# Fitting a helical minibinder to a PepSY domain

This site asks a binder to do two kinds of chemistry at once: cover nonpolar side chains on a sheet and its loops, and accommodate the lysines and arginines among them. The target is a PepSY domain-containing protein from Ignavibacteria, and the binder is a 72-residue helical miniprotein. All structures and binding outcomes here are computed, not measured.

Target: MTALKTLLLLTFVCCININAQFDIDKIMTIEFSSSSQEIKNLYQNITWEEKSSERGSSLSYYDWLEPNSLRISFSFNTKNEMTIKSITNGKRNETDAKKVFEQIKALAQNKLGKKFEEKSFFGVDLKIWKSDPRFDVLLTTKDDRASLVIAKKGSLPMI

Starting binder: MFEEMIKILESGNPTKEQLEALVALWAWLLADAFADDDDDEEDEEARKEESEDSFDLSFYMNELFQKIVERQ

Predicted starting complex, target first:
Amino acid sequence: MTALKTLLLLTFVCCININAQFDIDKIMTIEFSSSSQEIKNLYQNITWEEKSSERGSSLSYYDWLEPNSLRISFSFNTKNEMTIKSITNGKRNETDAKKVFEQIKALAQNKLGKKFEEKSFFGVDLKIWKSDPRFDVLLTTKDDRASLVIAKKGSLPMI
Amino acid sequence: MFEEMIKILESGNPTKEQLEALVALWAWLLADAFADDDDDEEDEEARKEESEDSFDLSFYMNELFQKIVERQ
């Protein structure tokens, strides 16, 4: 195998990886009025995972935030209204969760500012942004999980 | 621990601190509710059952949250 062919292959792989990064702005701009079908139409070539029960439903897919995978989910209540958008670590281990938490925290602070409430409950660390009239944002972490939750304003009882 | 907190939520009269803690735990639980990643485990069906339990619990908690919101 020639050095030139190896270099071209490496360059091609790097270009693909650069173009596949998670975009918090895209997730933040998706309207809570969107139906599940409208969400599916926004993305081509996505492998959607759908779950449903008598209590609601969700649409989920994997995204990438180098070097970790993310799980992106949209949750719908029994009236088929979207109330929750979430971003979580895609792989369950404590090292990945800590890295994902720090990356998502930086993105959230950059997007939403640094004026947030901080609390801790049962080892779950919590940051809350509530100044936007459209939604509340919760950032949580403990052990092998990190979660950023964007909740429709008024859908949570104490925010 | 979860069972005691869920019973408090089911009562419909949690204190503000209890409610904040329940919301934090619920937000953290969502990471499991949507998990479908293979983690080199051999039993993919057992992993899916755990995710379905977390999915059911998180949506149940949200339903109870909505009942509290509607009273306010």
């Amino acid at each position: 195998m020639t050095a030139l062919k190896t270099l071209l292959l490496l360059t091609f792989v790097c270009c693909i990886n650069i173009n596949a990064q998670f975009d918090i702005d895209k997730i933040m701009t998706i309207e809570f009025s969107s139906s599940s079908q409208e969400i599916k139409n926004l993305y081509q070539n996505i492998t959607w995972e759908e779950k449903s029960s008598e209590r609601g439903s969700s649409l989920s897919y994997y995204d990438w935030l180098e070097p970790n995978s993310l799980r992106i989910s949209f949750s719908f209540n029994t009236k088929n209204e979207m109330t929750i958008k979430s971003i979580t670590n895609g792989k369950r281990n404590e090292t990945d969760a800590k890295k994902v938490f720090e990356q998502i925290k930086a993105l959230a602070q950059n997007k939403l500012g640094k004026k947030f409430e901080e609390k801790s409950f049962f080892g779950v660390d919590l940051k809350i942004w509530k100044s936007d009239p459209r939604f509340d944002v919760l950032l949580t972490t403990k052990d092998d999980r990190a979660s950023l939750v964007i909740a429709k304003k008024g859908s949570l009882p104490m925010i | 621990m979860f069972e005691e907190m869920i019973k408090i939520l089911e009562s419909g009269n949690p204190t503000k601190e209890q409610l904040e803690a329940l919301v934090a735990l619920w937000a953290w639980l969502l990471a499991d509710a949507f998990a479908d990643d293979d983690d080199d485990e051999e039993d993919e069906e057992a992993r899916k059952e755990e995710s379905e339990d977390s999915f059911d619990l998180s949506f149940y908690m949200n339903e109870l949250f909505q009942k509290i919101v509607e009273r306010q």

Each mutant is compared with the working design, the best so far.

## Charged and polar contacts

E63Q neutralizes a helix 3 glutamate that forms a salt bridge with the target's R55. With it introduced, predicted affinity falls sharply. No reliable pose emerges. Glutamine is nearly the same size, so the charge is probably what matters.

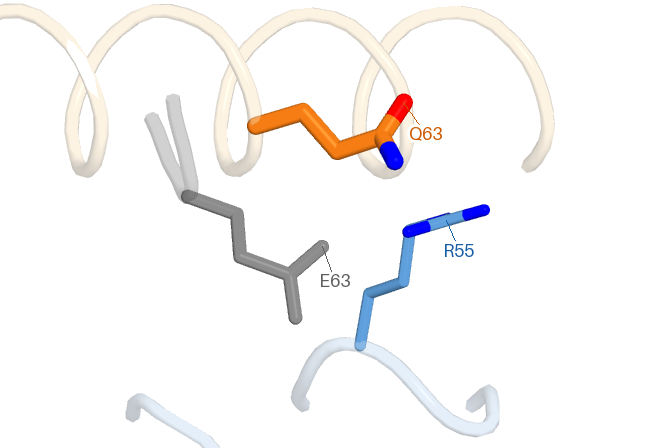
E63Q overlaid on the earlier pose by R55, with the old side chain gray, the new one orange and target residues blue. The close-ups each come from a single predicted structure, whose polar contacts are dashed; a bond that most other predictions lack is treated as absent in the text.

E20Y replaces a helix 2 residue that pairs with the target's K119 and rests against F121. The binding prediction is about unchanged. Tyrosine hydrogen-bonds to the target's E117 and contacts F121 and I128, perhaps offsetting the lost salt bridge. E20 stays.

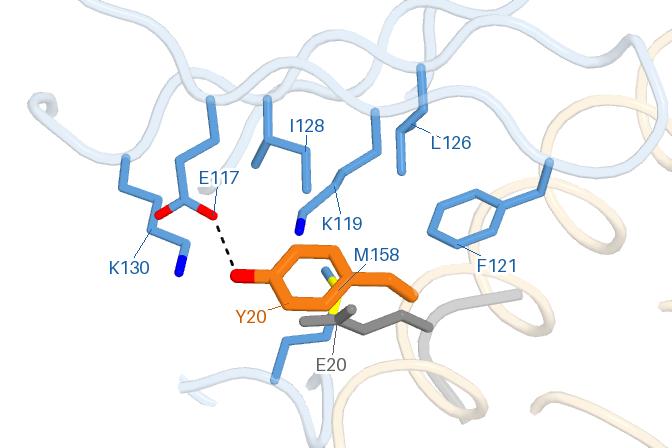
E20Y among target residues E117, K119, F121 and I128.

S51A removes a helix 3 hydroxyl that hydrogen-bonds to the target's K51. Introducing it is predicted to leave binding intact. Alanine only grazes the lysine, so that bond seems dispensable. The substitution is not adopted.

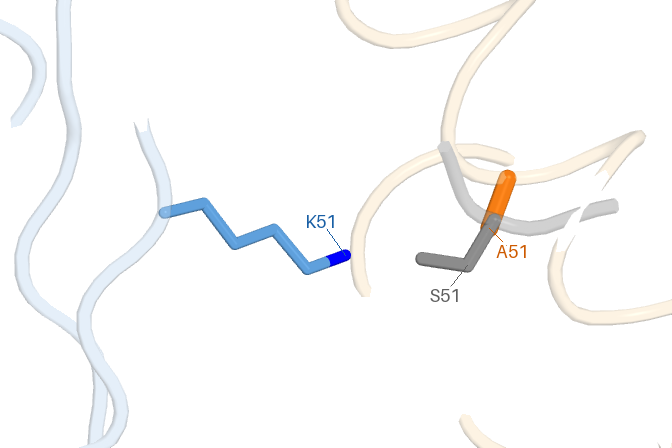
S51A beside the target's K51.

## Helix 2 and the following loop

W26Q and F34L together remove aromatic rings: W26 lies against the target's I84, V149 and L156, and F34 against S58 and S73, with a backbone hydrogen bond to R71. With both introduced, modelled affinity falls. Both new side chains make only glancing contact. Lost packing is a likely cause, though its division between the positions is unknown.

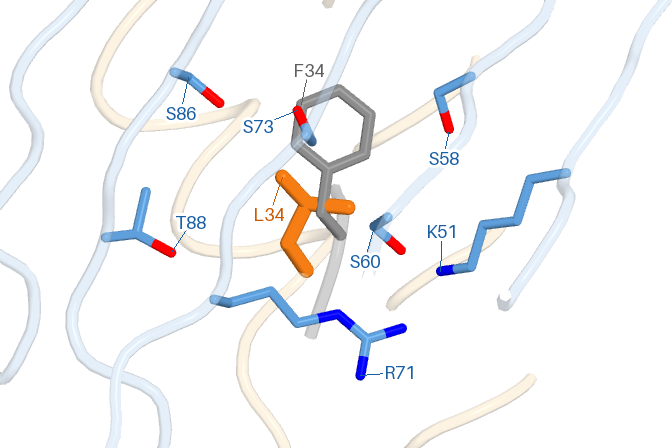
F34L near target residues S58, S60, R71 and S73.

D37P changes a loop residue that leans on the target's Y62 and hydrogen-bonds to it through the backbone. The prediction is improved binding, and this mutant becomes the working design. The backbone at P37 now bonds to the target's K91, while binder F34 gains packing on S60 and R71, and binder A35 on R92. Proline restricts the backbone and may favor this rearranged loop.

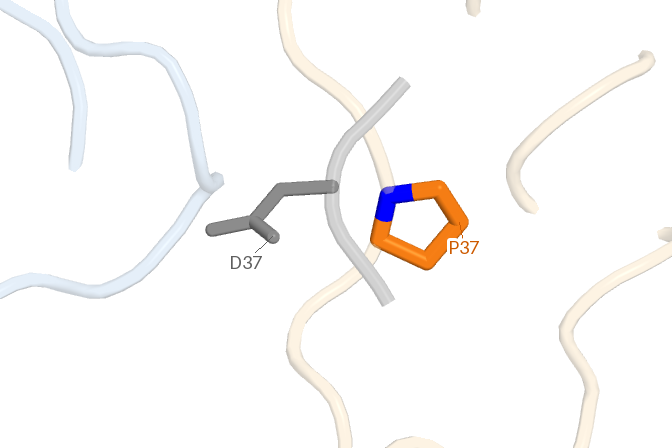
D37P with the old binder overlaid on the new pose and no target residue near enough to draw.

L19V and W28D come together. L19 touches the target's P157; W28 contacts V124, K142 and R145 and hydrogen-bonds to the K142 backbone. Introducing the pair is predicted to raise binding, and both are carried forward. V19 touches P157 and M158. D28 keeps the V124 contact and forms a salt bridge with R145, which binder D32 gives up. An acid plausibly suits this basic spot, but neither substitution is tested alone.

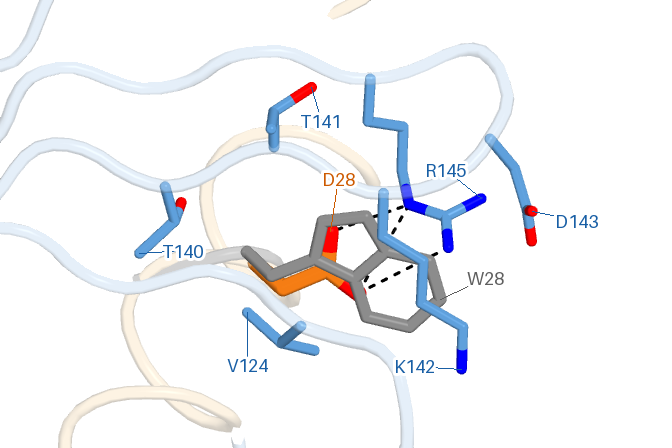
W28D near target residues V124, K142 and R145.

A21G and D32S alter an alanine resting on the target's F121 and an aspartate that pairs with R92 and touches R145. With these introduced, computed affinity drops steeply. G21 hardly reaches F121, and S32 keeps the R145 contact without the R92 salt bridge. The missing charge, glycine's tendency to loosen helices, or both could be responsible.

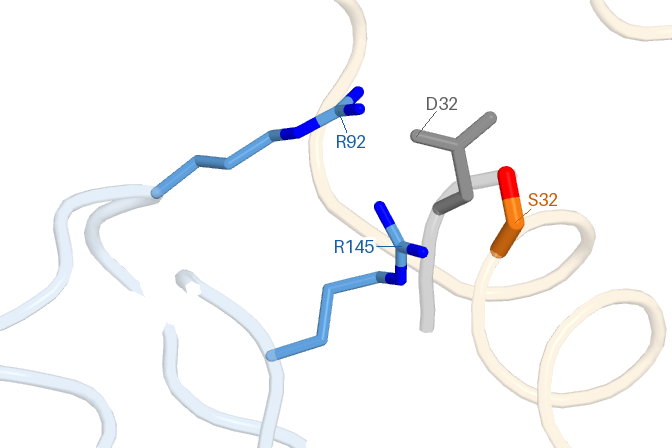
D32S beside the target's R92 and R145.

A35S adds a hydroxyl to a loop residue lying against the target's R92. Predicted binding comes out about level. Serine keeps that contact and hydrogen-bonds to the target's N89 backbone, but small contacts disappear elsewhere. The new bond may merely replace one to water, and A35 stays.

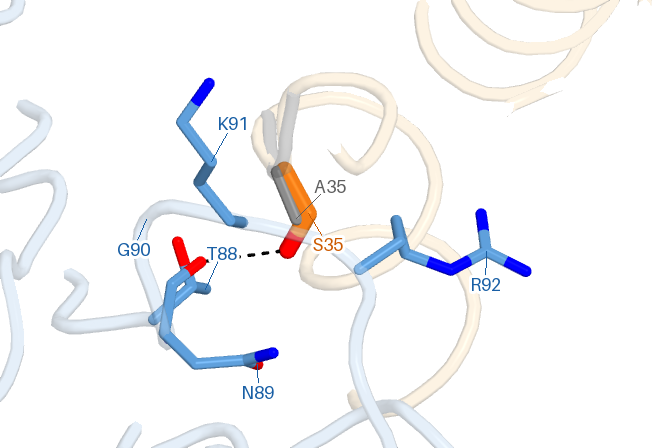
A35S near the target's N89 and R92.

## The helices against the sheet

E17Q and E63S neutralize glutamates that respectively touch the target's F121 and pair with R55. Introducing them is predicted to lower binding greatly. The complex cannot be modelled with confidence. Losing the R55 salt bridge could suffice, as E63Q suggests, so little can be concluded about E17Q.

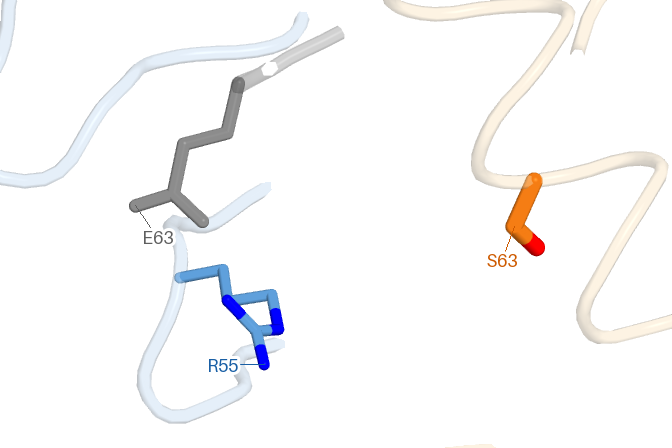
E63S overlaid on the earlier pose beside the target's R55.

A31K and P37Y replace an alanine tucked against the target's T88 and R145 and a proline that now only brushes K91 and R92. With both introduced, predicted affinity plunges, and no dependable pose results. Lysine would put bulk and positive charge beside R145, while tyrosine removes proline's restraint on the loop; either might be costly.

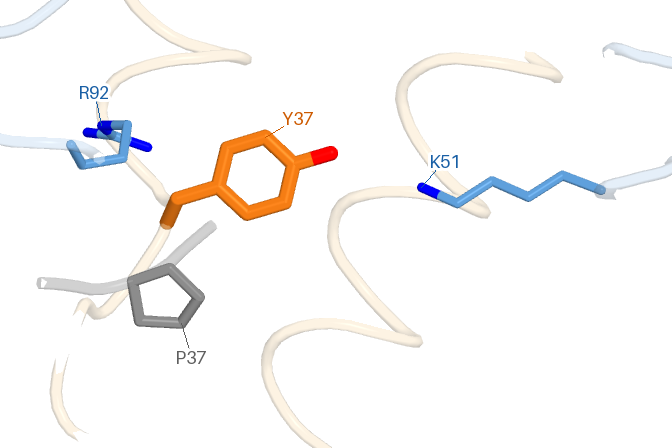
P37Y overlaid on the earlier pose near the target's K51 and R92.

L25Y and A31H enlarge residues that contact the target's F122 and its T88 and R145, respectively. The prediction is much weaker binding, with an uncertain pose. Both larger residues tried at binder position 31 accompany steep losses, suggesting a tight space, although neither is tested alone.

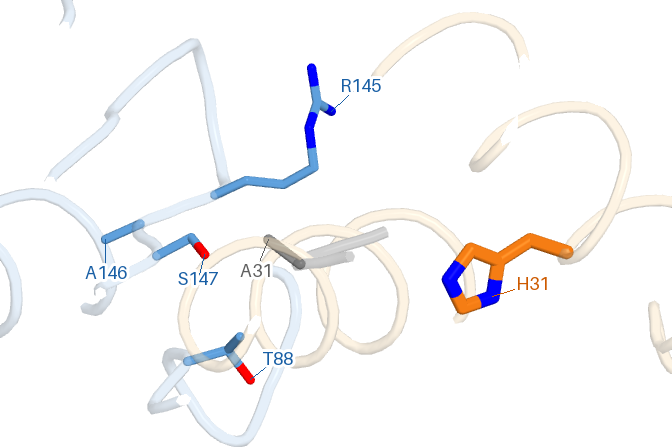
A31H overlaid on the earlier pose near the target's T88, R145 and S147.

L22F changes a helix 2 residue with no consistent target contact. Introducing it is predicted to lower binding sharply. Phenylalanine makes no lasting contact either, while binder M5 and E17 lose their packing on the target's F122 and F121. The ring may disturb the binder's own fold, but the contacts do not establish this.

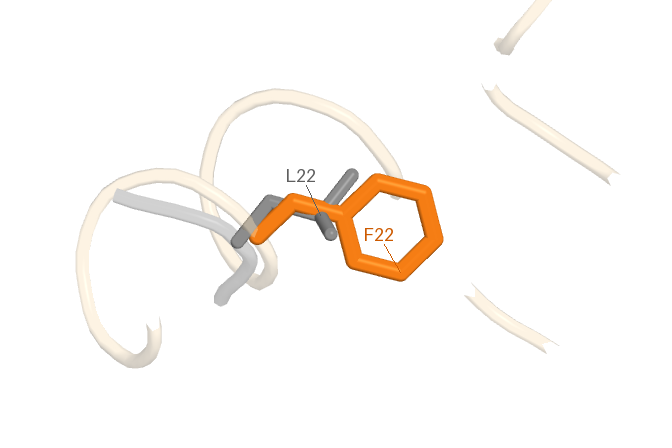
L22F, with no target residue near enough to draw.

## Around the target's L156 to M158

D32E lengthens the acid paired with the target's R92 and touching R145, while F65H puts a more polar ring against L156 and P157. With both introduced, modelled affinity falls steeply, leaving no trustworthy pose. The charge at binder position 32 is retained, so altered reach or poorer nonpolar packing at 65 could be the cause.

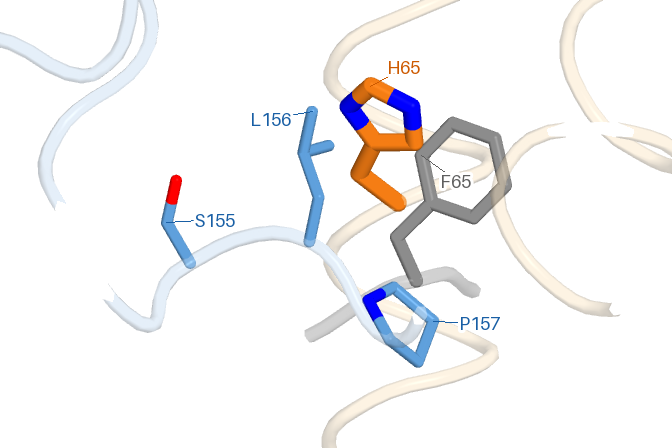
F65H overlaid on the earlier pose near the target's S155, L156 and P157.

W26M replaces the tryptophan that spans the target's I84, L138, V149 and L156. The prediction is greatly weakened binding, without a reliable pose. Methionine is nonpolar too, so the broad, rigid ring probably matters. The earlier loss with W26Q and F34L agrees, though the contacts do not explain why it is milder.

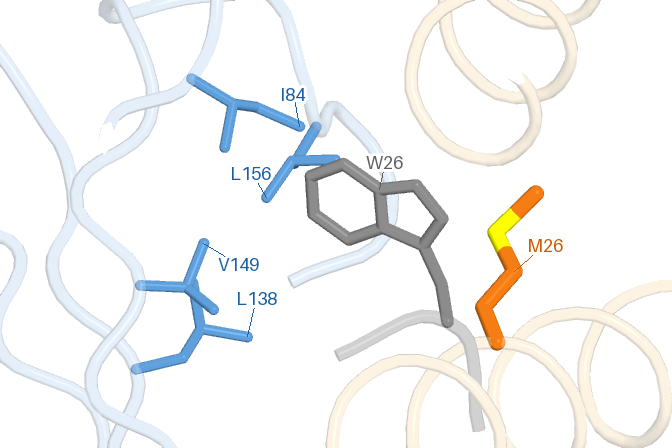
W26M among target residues I84, L138, V149 and L156.

F65W enlarges the ring lying on the target's L156 and P157. Introducing it is predicted to lower binding. Tryptophan keeps those contacts, but binder W26 loses touch with the target's L138. The extra bulk may shift the neighboring packing, so phenylalanine appears the better fit.

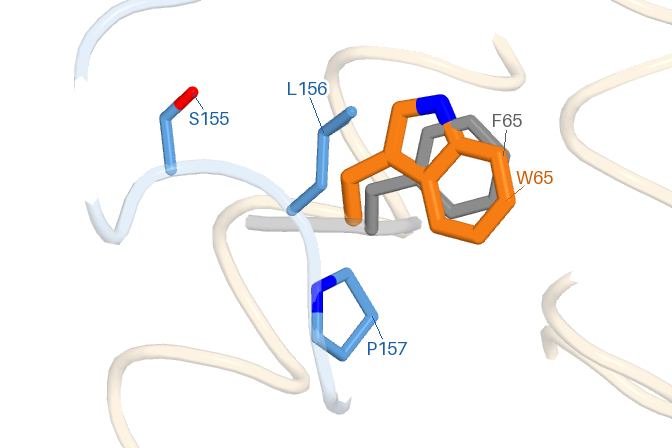
F65W beside the target's S155, L156 and P157.

K16L replaces a lysine that touches the target's M158 and sits near the like-charged K130. With it introduced, predicted affinity holds roughly steady. Leucine keeps the M158 contact and removes the like-charge pairing, which apparently costs little. K16 stays.

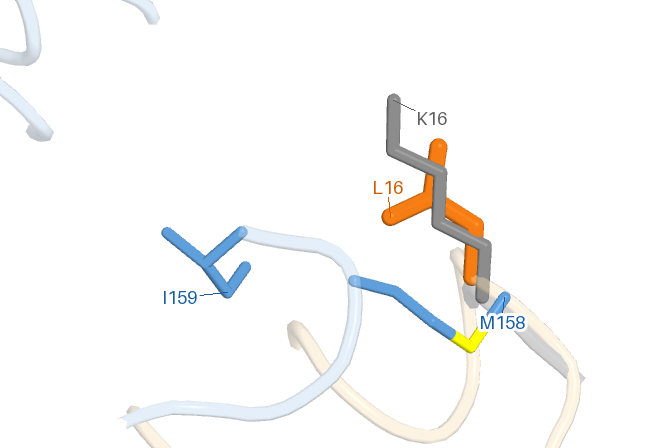
K16L near the target's M158 and I159.

## The whole interface

The best design carries L19V, W28D and D37P. Its predicted binding is far better than the starting binder's, and its interface is modelled with confidence.

Final binder: MFEEMIKILESGNPTKEQVEALVALWADLLADAFADPDDDEEDEEARKEESEDSFDLSFYMNELFQKIVERQ

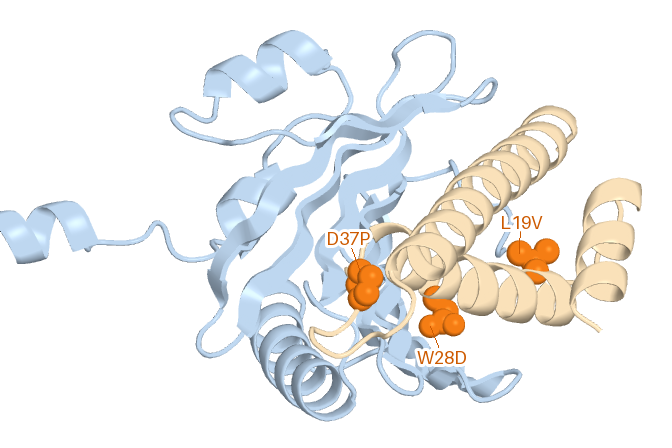
The final complex, with the target pale blue, the binder pale orange and the side chains that differ from the start as orange spheres.

The predictions favor aromatic rings fitted to the target's nonpolar surface: binder W26 across I84, L138, V149 and L156, and binder F65 on L156 and P157. They also favor acids facing the target's arginines, most clearly E63 against R55. Binder D28 against R145, D32 against R92 and F34 on the sheet fit the picture, but their evidence, like that for V19, comes only from paired substitutions. Proline is favored at loop position 37, while binder positions 16, 20, 35 and 51 tolerate the alternatives tried.

The predictions argue against neutralizing binder E63, shrinking W26, or enlarging F65 or L22. More tentatively, they favor keeping alanine at binder positions 21 and 31, where it rests against the target's F121 and its T88 and R145, respectively.